Biochemist: The target is the UPF0311 protein DK419_21625, or possibly one domain of it: MDAPLPLRTEFLFRMSLTVGAPQAVGPSRGTDLRVVPVTGGTVSGPRLTAEVLPGPAGDWLRVEPDGTTHLDVRLTLRASGGALVYCHYTGLRAGPPEVLARLGRGEAVAPEDYYFRTALHFETGAPDLAWLTRILAVGVGQRLPQGPVYDVYGVM

The starting design is a 63-residue minibinder: NRLSRALRELRDRMNEQEKAEVFEVLSEAYQEAKKRASGEEAARLDEMYADYIKDLGLGDFLV

This is the structural model for those sequences.
């Protein structure tokens, strides 16, 4: 049996978001739903420089009783050349219950002590950015007091 | 220290709406200050903001 095909990735950019106060919808279907406005942010990296537009943008965040968190985020980027790029990502944040509790209290937690990964795809009508629409991407997330930060890699 | 104790006492008195208002004001002030900061000054702002979030019980407001 031949070896598995390699999985290759390329670092694209770091995305930092600013968020507003959550709109706490509350428990539904076994999770705690919070709608979190995304109010802005930046994208910086070798493949894209952009700003995150303040709206419409949000995270439909669902938190399980044990702290496991499901992200569902939609936002629009304005690239440095002016083109718009739509971004939709889902994600998972998980870890030992005691680590997630520390995060919930606002304590500093090293990113290697929990799991925070996202899956992203992009849409744009700009020809020079069309390559974004033909790949899938994954993000390595950090939950920081300043706002979430993602290192985003294209799956090549 | 006395500031941290005062902040935690305020945490214990705030309802969720008050916490949301404090979060928005604090976050906006931090982001404004951060625009003009660099190097060590920026790192101190990050640390101070993180301490305030923790002491005021606003960790659940982070994504």

How does it sit on the target?

Structural biologist: It has no reliably predicted placement. All structures and binding effects here come from computation, not laboratory measurement. Each mutant is built on the best design so far, the incumbent, and compared with it.

Biochemist: Does the binder swap F23G tend to improve or spoil binding?

Structural biologist: It is predicted to spoil it. Glycine removes an aromatic ring from helix 2 and may loosen the helix, but neither version docks convincingly, so contacts cannot explain the loss.

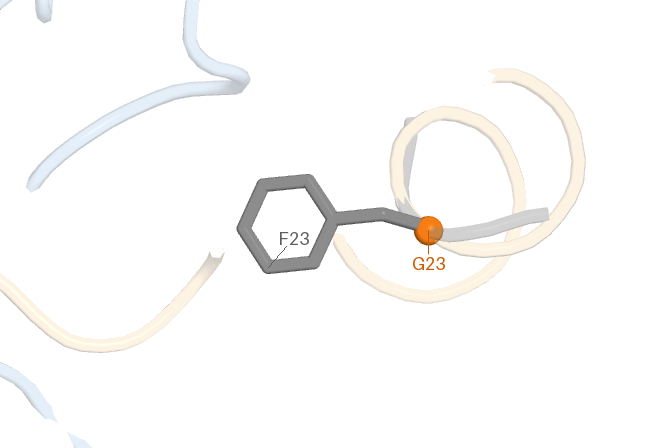
F23G, with the old binder laid onto the new pose and no target residue close enough to draw; close-ups show old side chains gray, new ones orange and target residues blue. Throughout, dashed lines are the polar contacts of just the one model drawn; some don't hold up in repeat predictions, and the text doesn't count them.

Biochemist: Is the effect of D60E on affinity positive, negative or null?

Structural biologist: Null, by prediction. This acidic residue in the binder's tail loop grows slightly longer, and the placement stays uncertain.

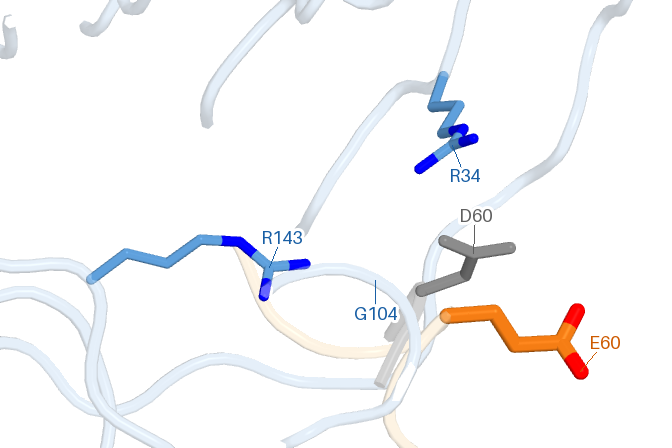
D60E with target Arg34, Gly104 and Arg143.

Biochemist: Which binds more tightly, V63R or the incumbent?

Structural biologist: The incumbent is expected to. The binder's last residue becomes long and charged, and there is still no dependable pose to interpret.

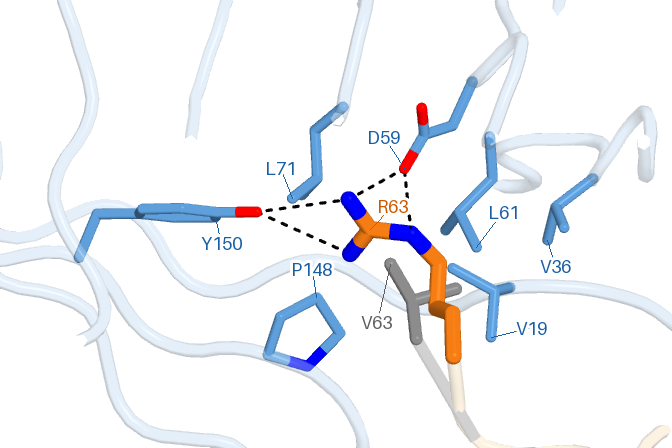
V63R with target Val19, Val36, Asp59 and Pro148.

Biochemist: How does V63M alter the interaction?

Structural biologist: The modelled interaction is greatly enhanced, and this mutant becomes the incumbent. A defined pose emerges, with Met63 nestled against target Val19, Val36, Asp59 and Pro148 and its backbone hydrogen-bonded to target Arg93. This largely greasy site seems to suit a flexible side chain that is longer than valine and, unlike arginine, uncharged.

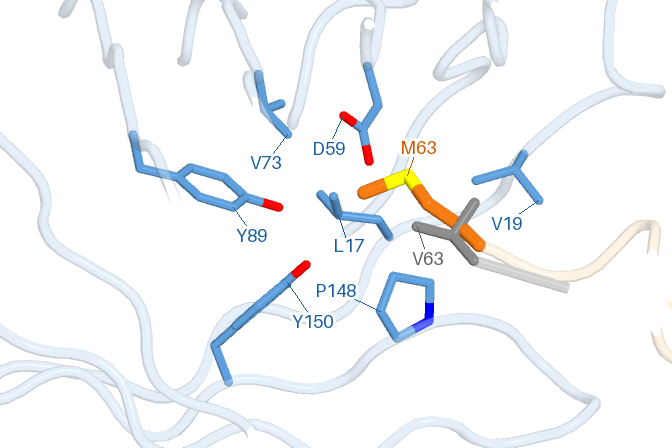
V63M with target Leu17, Val19, Asp59 and Pro148.

Biochemist: Does A50N help or harm binding?

Structural biologist: It is predicted to harm it. Asn50, in helix 3, still meets target Pro145 as alanine does, but binder Lys54 loses touch with target Gly106 and Glu107. A larger, polar group may sit awkwardly against the proline ring and shift the helix.

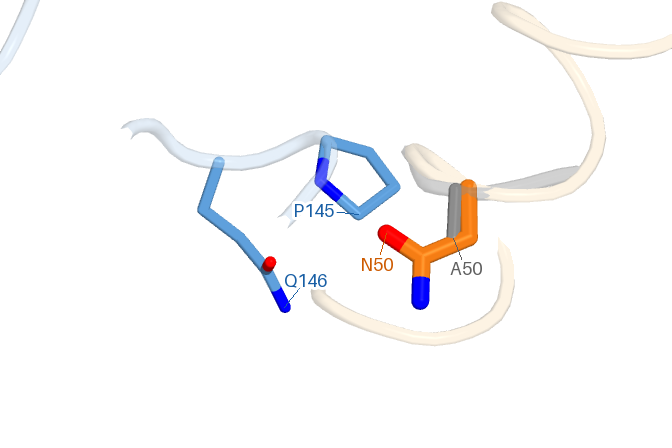
A50N with target Pro145 and Gln146.

Biochemist: Is the effect of F23S positive, negative or null?

Structural biologist: Strongly negative, as computed. Phe23 covers target Val19, Gly20 and Ala21, whereas serine holds no lasting contact. Binder Glu24 and Phe61 also lose contacts along that stretch, though binder Leu62 gains one with target Arg143. The ring probably supports this whole edge of the interface.

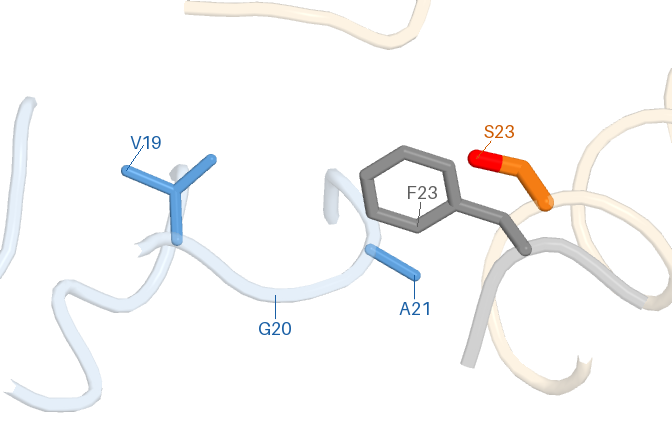
F23S with target Val19, Gly20 and Ala21.

Biochemist: Compare the E24Q and G59P double mutant with the incumbent. Which binds more tightly?

Structural biologist: The incumbent, by a wide predicted margin. Its Glu24 lies against target Gly20 and Ala21, hydrogen-bonding to the Ala21 backbone, while its Gly59 backbone bonds to target Arg143. The mutant has no trustworthy pose. Proline could distort the tail loop, but I cannot separate that from the lost charge.

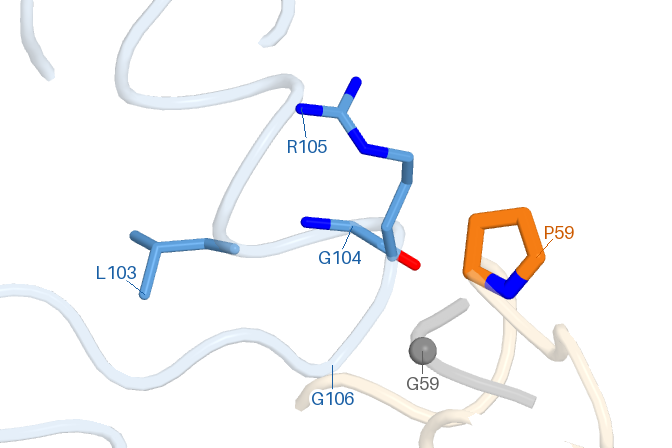
G59P with target Leu103, Gly104, Arg105 and Gly106.

Biochemist: What do Y49G and I53V together do to the interaction?

Structural biologist: The modelled interaction is greatly diminished. In the incumbent, Tyr49 and Ile53 both rest on target Pro145, and Tyr49 also reaches target Gln146. With both trimmed, the pose becomes uncertain. Lost packing or a glycine-weakened helix 3 could be responsible, and neither swap is isolated.

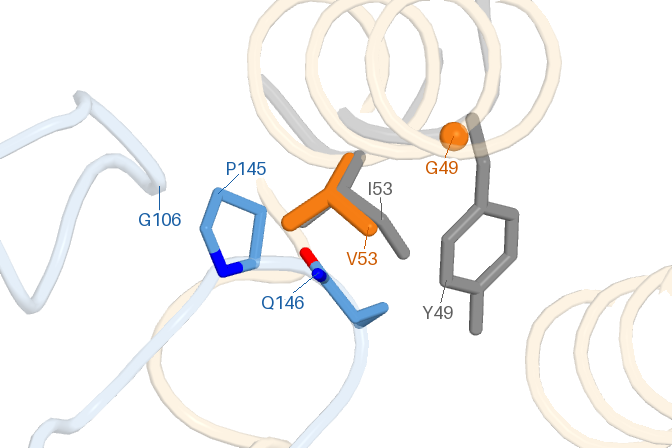
Y49G and I53V with target Gly106, Pro145 and Gln146.

Biochemist: Does G59W tend to improve or spoil binding?

Structural biologist: It is expected to spoil it badly. No convincing pose remains, so nothing supports the Gly59 backbone bond to target Arg143. The loop may need glycine's small size or the backbone angles it allows.

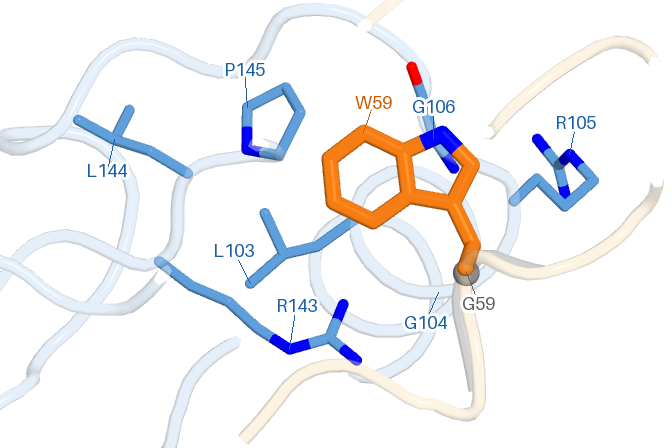
G59W with target Gly104, Arg143, Leu144 and Pro145.

Biochemist: Is F23Y positive, negative or null for affinity?

Structural biologist: Essentially null in the prediction. Tyrosine keeps the packing against target Gly20 and Ala21, and trades packing on target Val19 for a hydrogen bond to its backbone. Given the serine result, the ring appears to matter more than a hydroxyl.

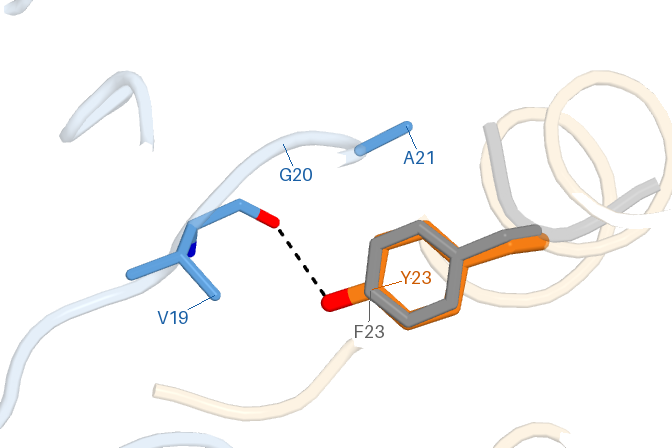
F23Y with target Val19, Gly20 and Ala21.

Biochemist: Which binds more tightly, the incumbent or the mutant with K54F and D55N?

Structural biologist: Neither; their predicted binding looks equivalent. Lys54 lies along target Gly106 and Glu107, while Phe54 meets target Arg105 and Glu107. Binder residue 55 makes no persistent contact in either form. A positive charge near that glutamate seems dispensable, at least in this pairing.

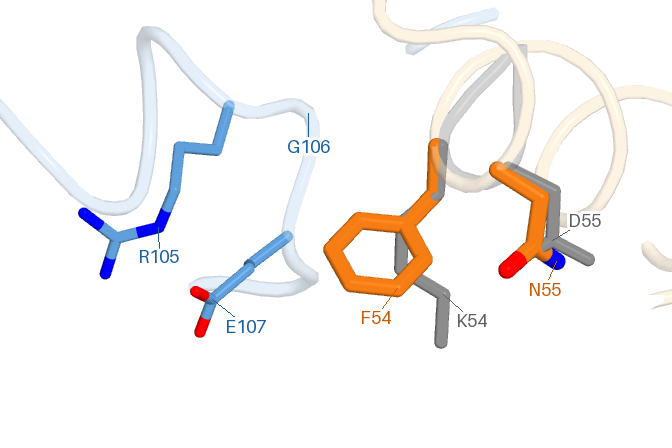
K54F and D55N with target Arg105, Gly106 and Glu107.

Biochemist: How does A20L change the interaction?

Structural biologist: It is enhanced in the prediction, so this is the new incumbent. Binder Ala20 only grazes target Ala21, but leucine reaches target Pro22, a natural nonpolar partner. Binder Phe23 shifts from target Val19 and Gly20 toward Pro22, and binder Glu24 leaves Gly20. Binder Gln31 gains hydrogen bonds to target Thr39 and the Val19 backbone. The benefit may come from helix 2 reseating as well as from the leucine itself.

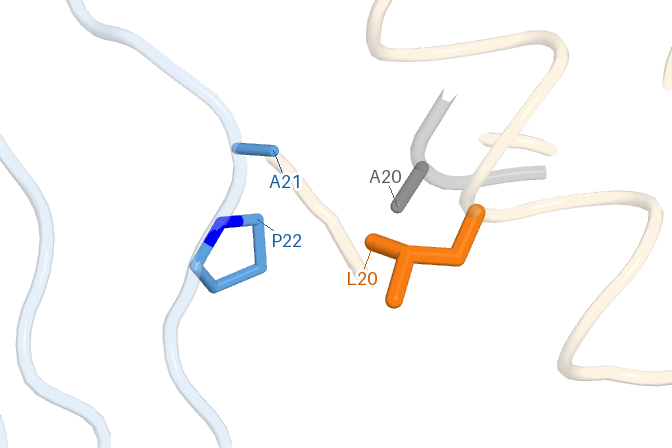
A20L with target Ala21 and Pro22.

Biochemist: Does the reversal M63V improve or spoil binding?

Structural biologist: It is predicted to spoil it. Valine still touches target Val19, Val36 and Pro148, but loses target Asp59 and the backbone bond to target Arg93. Binder Lys54 also leaves target Glu107, and a new salt bridge from binder Asp60 to target Arg34 does not compensate. Valine is probably too short to fill the site.

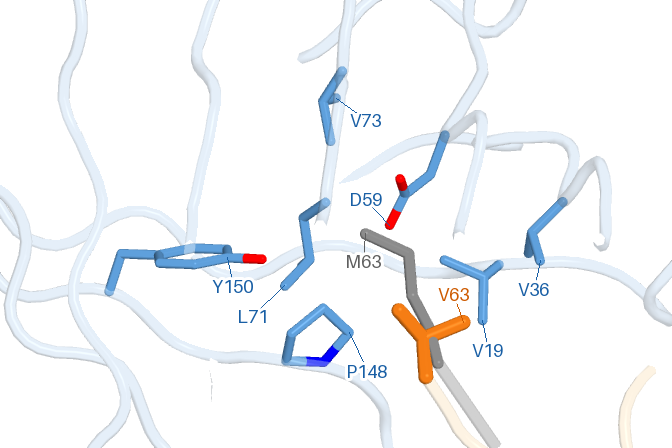
M63V with target Val19, Val36, Asp59 and Pro148.

Biochemist: Is K54Y combined with M63V positive, negative or null?

Structural biologist: Strongly negative, by prediction. Tyr54 keeps target Glu107 but loses Gly106. Val63 again gives up target Asp59 and Arg93, its backbone now bonding to target Arg143, and the binder's Asp60 salt bridge reappears. The drop exceeds that of M63V alone, suggesting that tyrosine adds a cost here, though the contacts do not clearly show why.

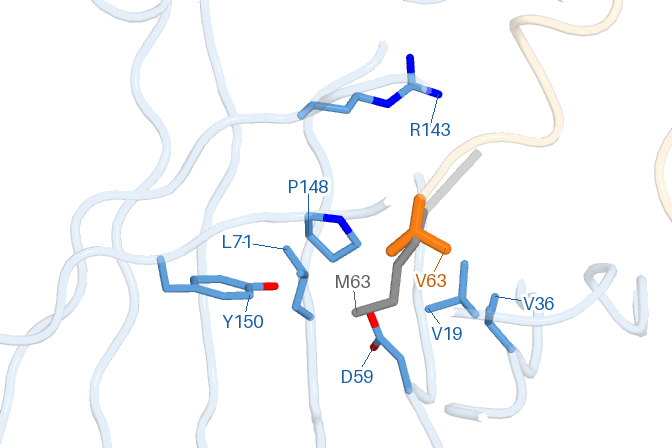
M63V with target Val19, Val36, Arg143 and Pro148.

Biochemist: Between G59Y and the incumbent, which is the tighter binder?

Structural biologist: The incumbent is predicted to be far tighter. Where Gly59 offers a backbone bond to target Arg143, tyrosine leaves the whole placement in doubt. That echoes tryptophan and fits a loop with little tolerance for bulk.

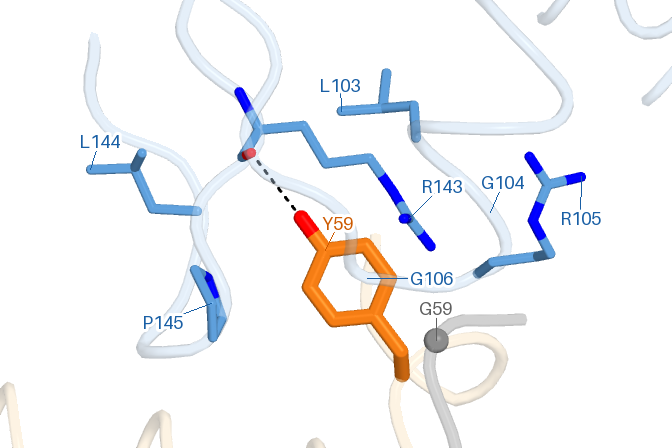
G59Y with target Gly104, Arg143, Leu144 and Pro145.

Biochemist: How does Y49A alter the interaction?

Structural biologist: The computed interaction is greatly diminished. Tyr49 spans target Pro145 and Gln146, while alanine just brushes Gln146. Helix 2 contacts shift too: binder Phe23 trades target Pro22 for Gly20, Glu24 leaves target Ala21, and Gln31 exchanges its bond to the target's Val19 backbone for closer ties to Thr39. Alanine favors helices, so the missing ring is the likely cause.

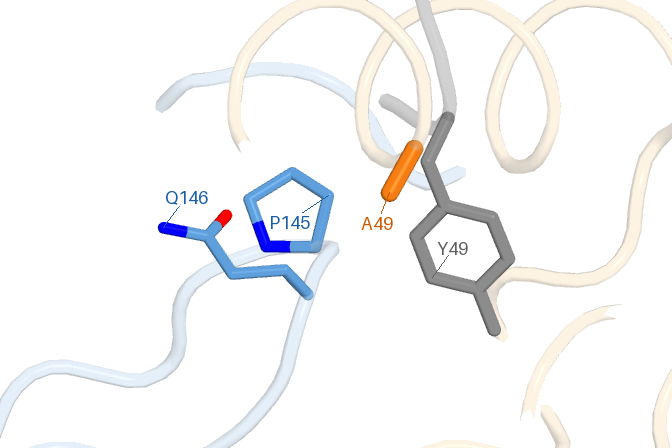
Y49A with target Pro145 and Gln146.

Biochemist: Do K54L and D55N together improve or spoil binding?

Structural biologist: They are predicted to improve it, and the mutant takes over as incumbent. Leu54 leans on target Glu107, dropping lysine's contact with Gly106, and Asn55 stays without a stable partner. Binder Asp60 gains the salt bridge to target Arg34, but losing mutants have that too, so it is an incomplete explanation. Leucine may fit better than an aromatic ring, although neither swap appears alone and the phenylalanine version lacks Leu20.

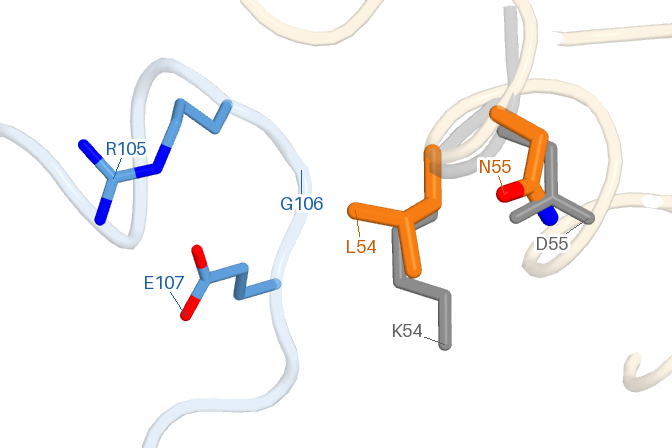
K54L and D55N with target Arg105, Gly106 and Glu107.

Biochemist: Which design is best overall?

Structural biologist: That last one, carrying A20L, K54L, D55N and V63M. It has a confidently modelled interface and far better predicted binding than the start. Its sequence is: NRLSRALRELRDRMNEQEKLEVFEVLSEAYQEAKKRASGEEAARLDEMYADYILNLGLGDFLM

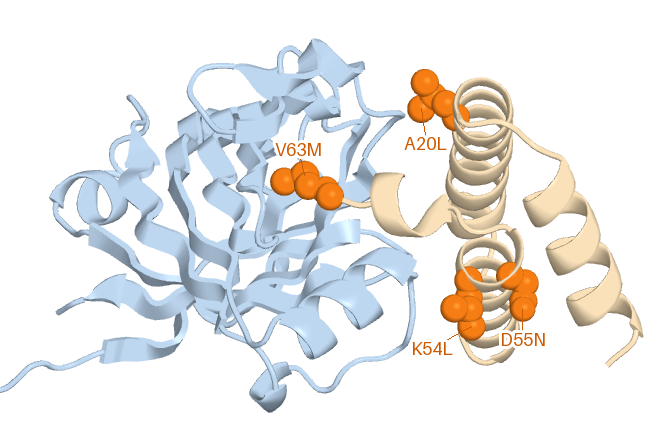
The final complex, with the target pale blue, the binder pale orange and side chains that differ from the start as orange spheres.

Biochemist: What does this target want from a binder?

Structural biologist: The predictions favor a long, flexible, nonpolar residue at binder position 63, with methionine beating both valine and arginine in the site around target Val19, Val36 and Pro148. The tail leading there does best with Gly59, whose backbone bonds to target Arg143, and its Asp60 pairs with target Arg34.

On helix 2, they favor leucine at 20 and an aromatic ring at 23 against target Ala21 and Pro22, with binder Gln31 supplying hydrogen bonds. On helix 3, they favor Tyr49 and a small Ala50 against target Pro145. Leu54 beside target Glu107 is supported only in combination with Asn55.

They argue against shrinking the rings at binder positions 23 and 49, putting asparagine at 50, or placing bulk at 59.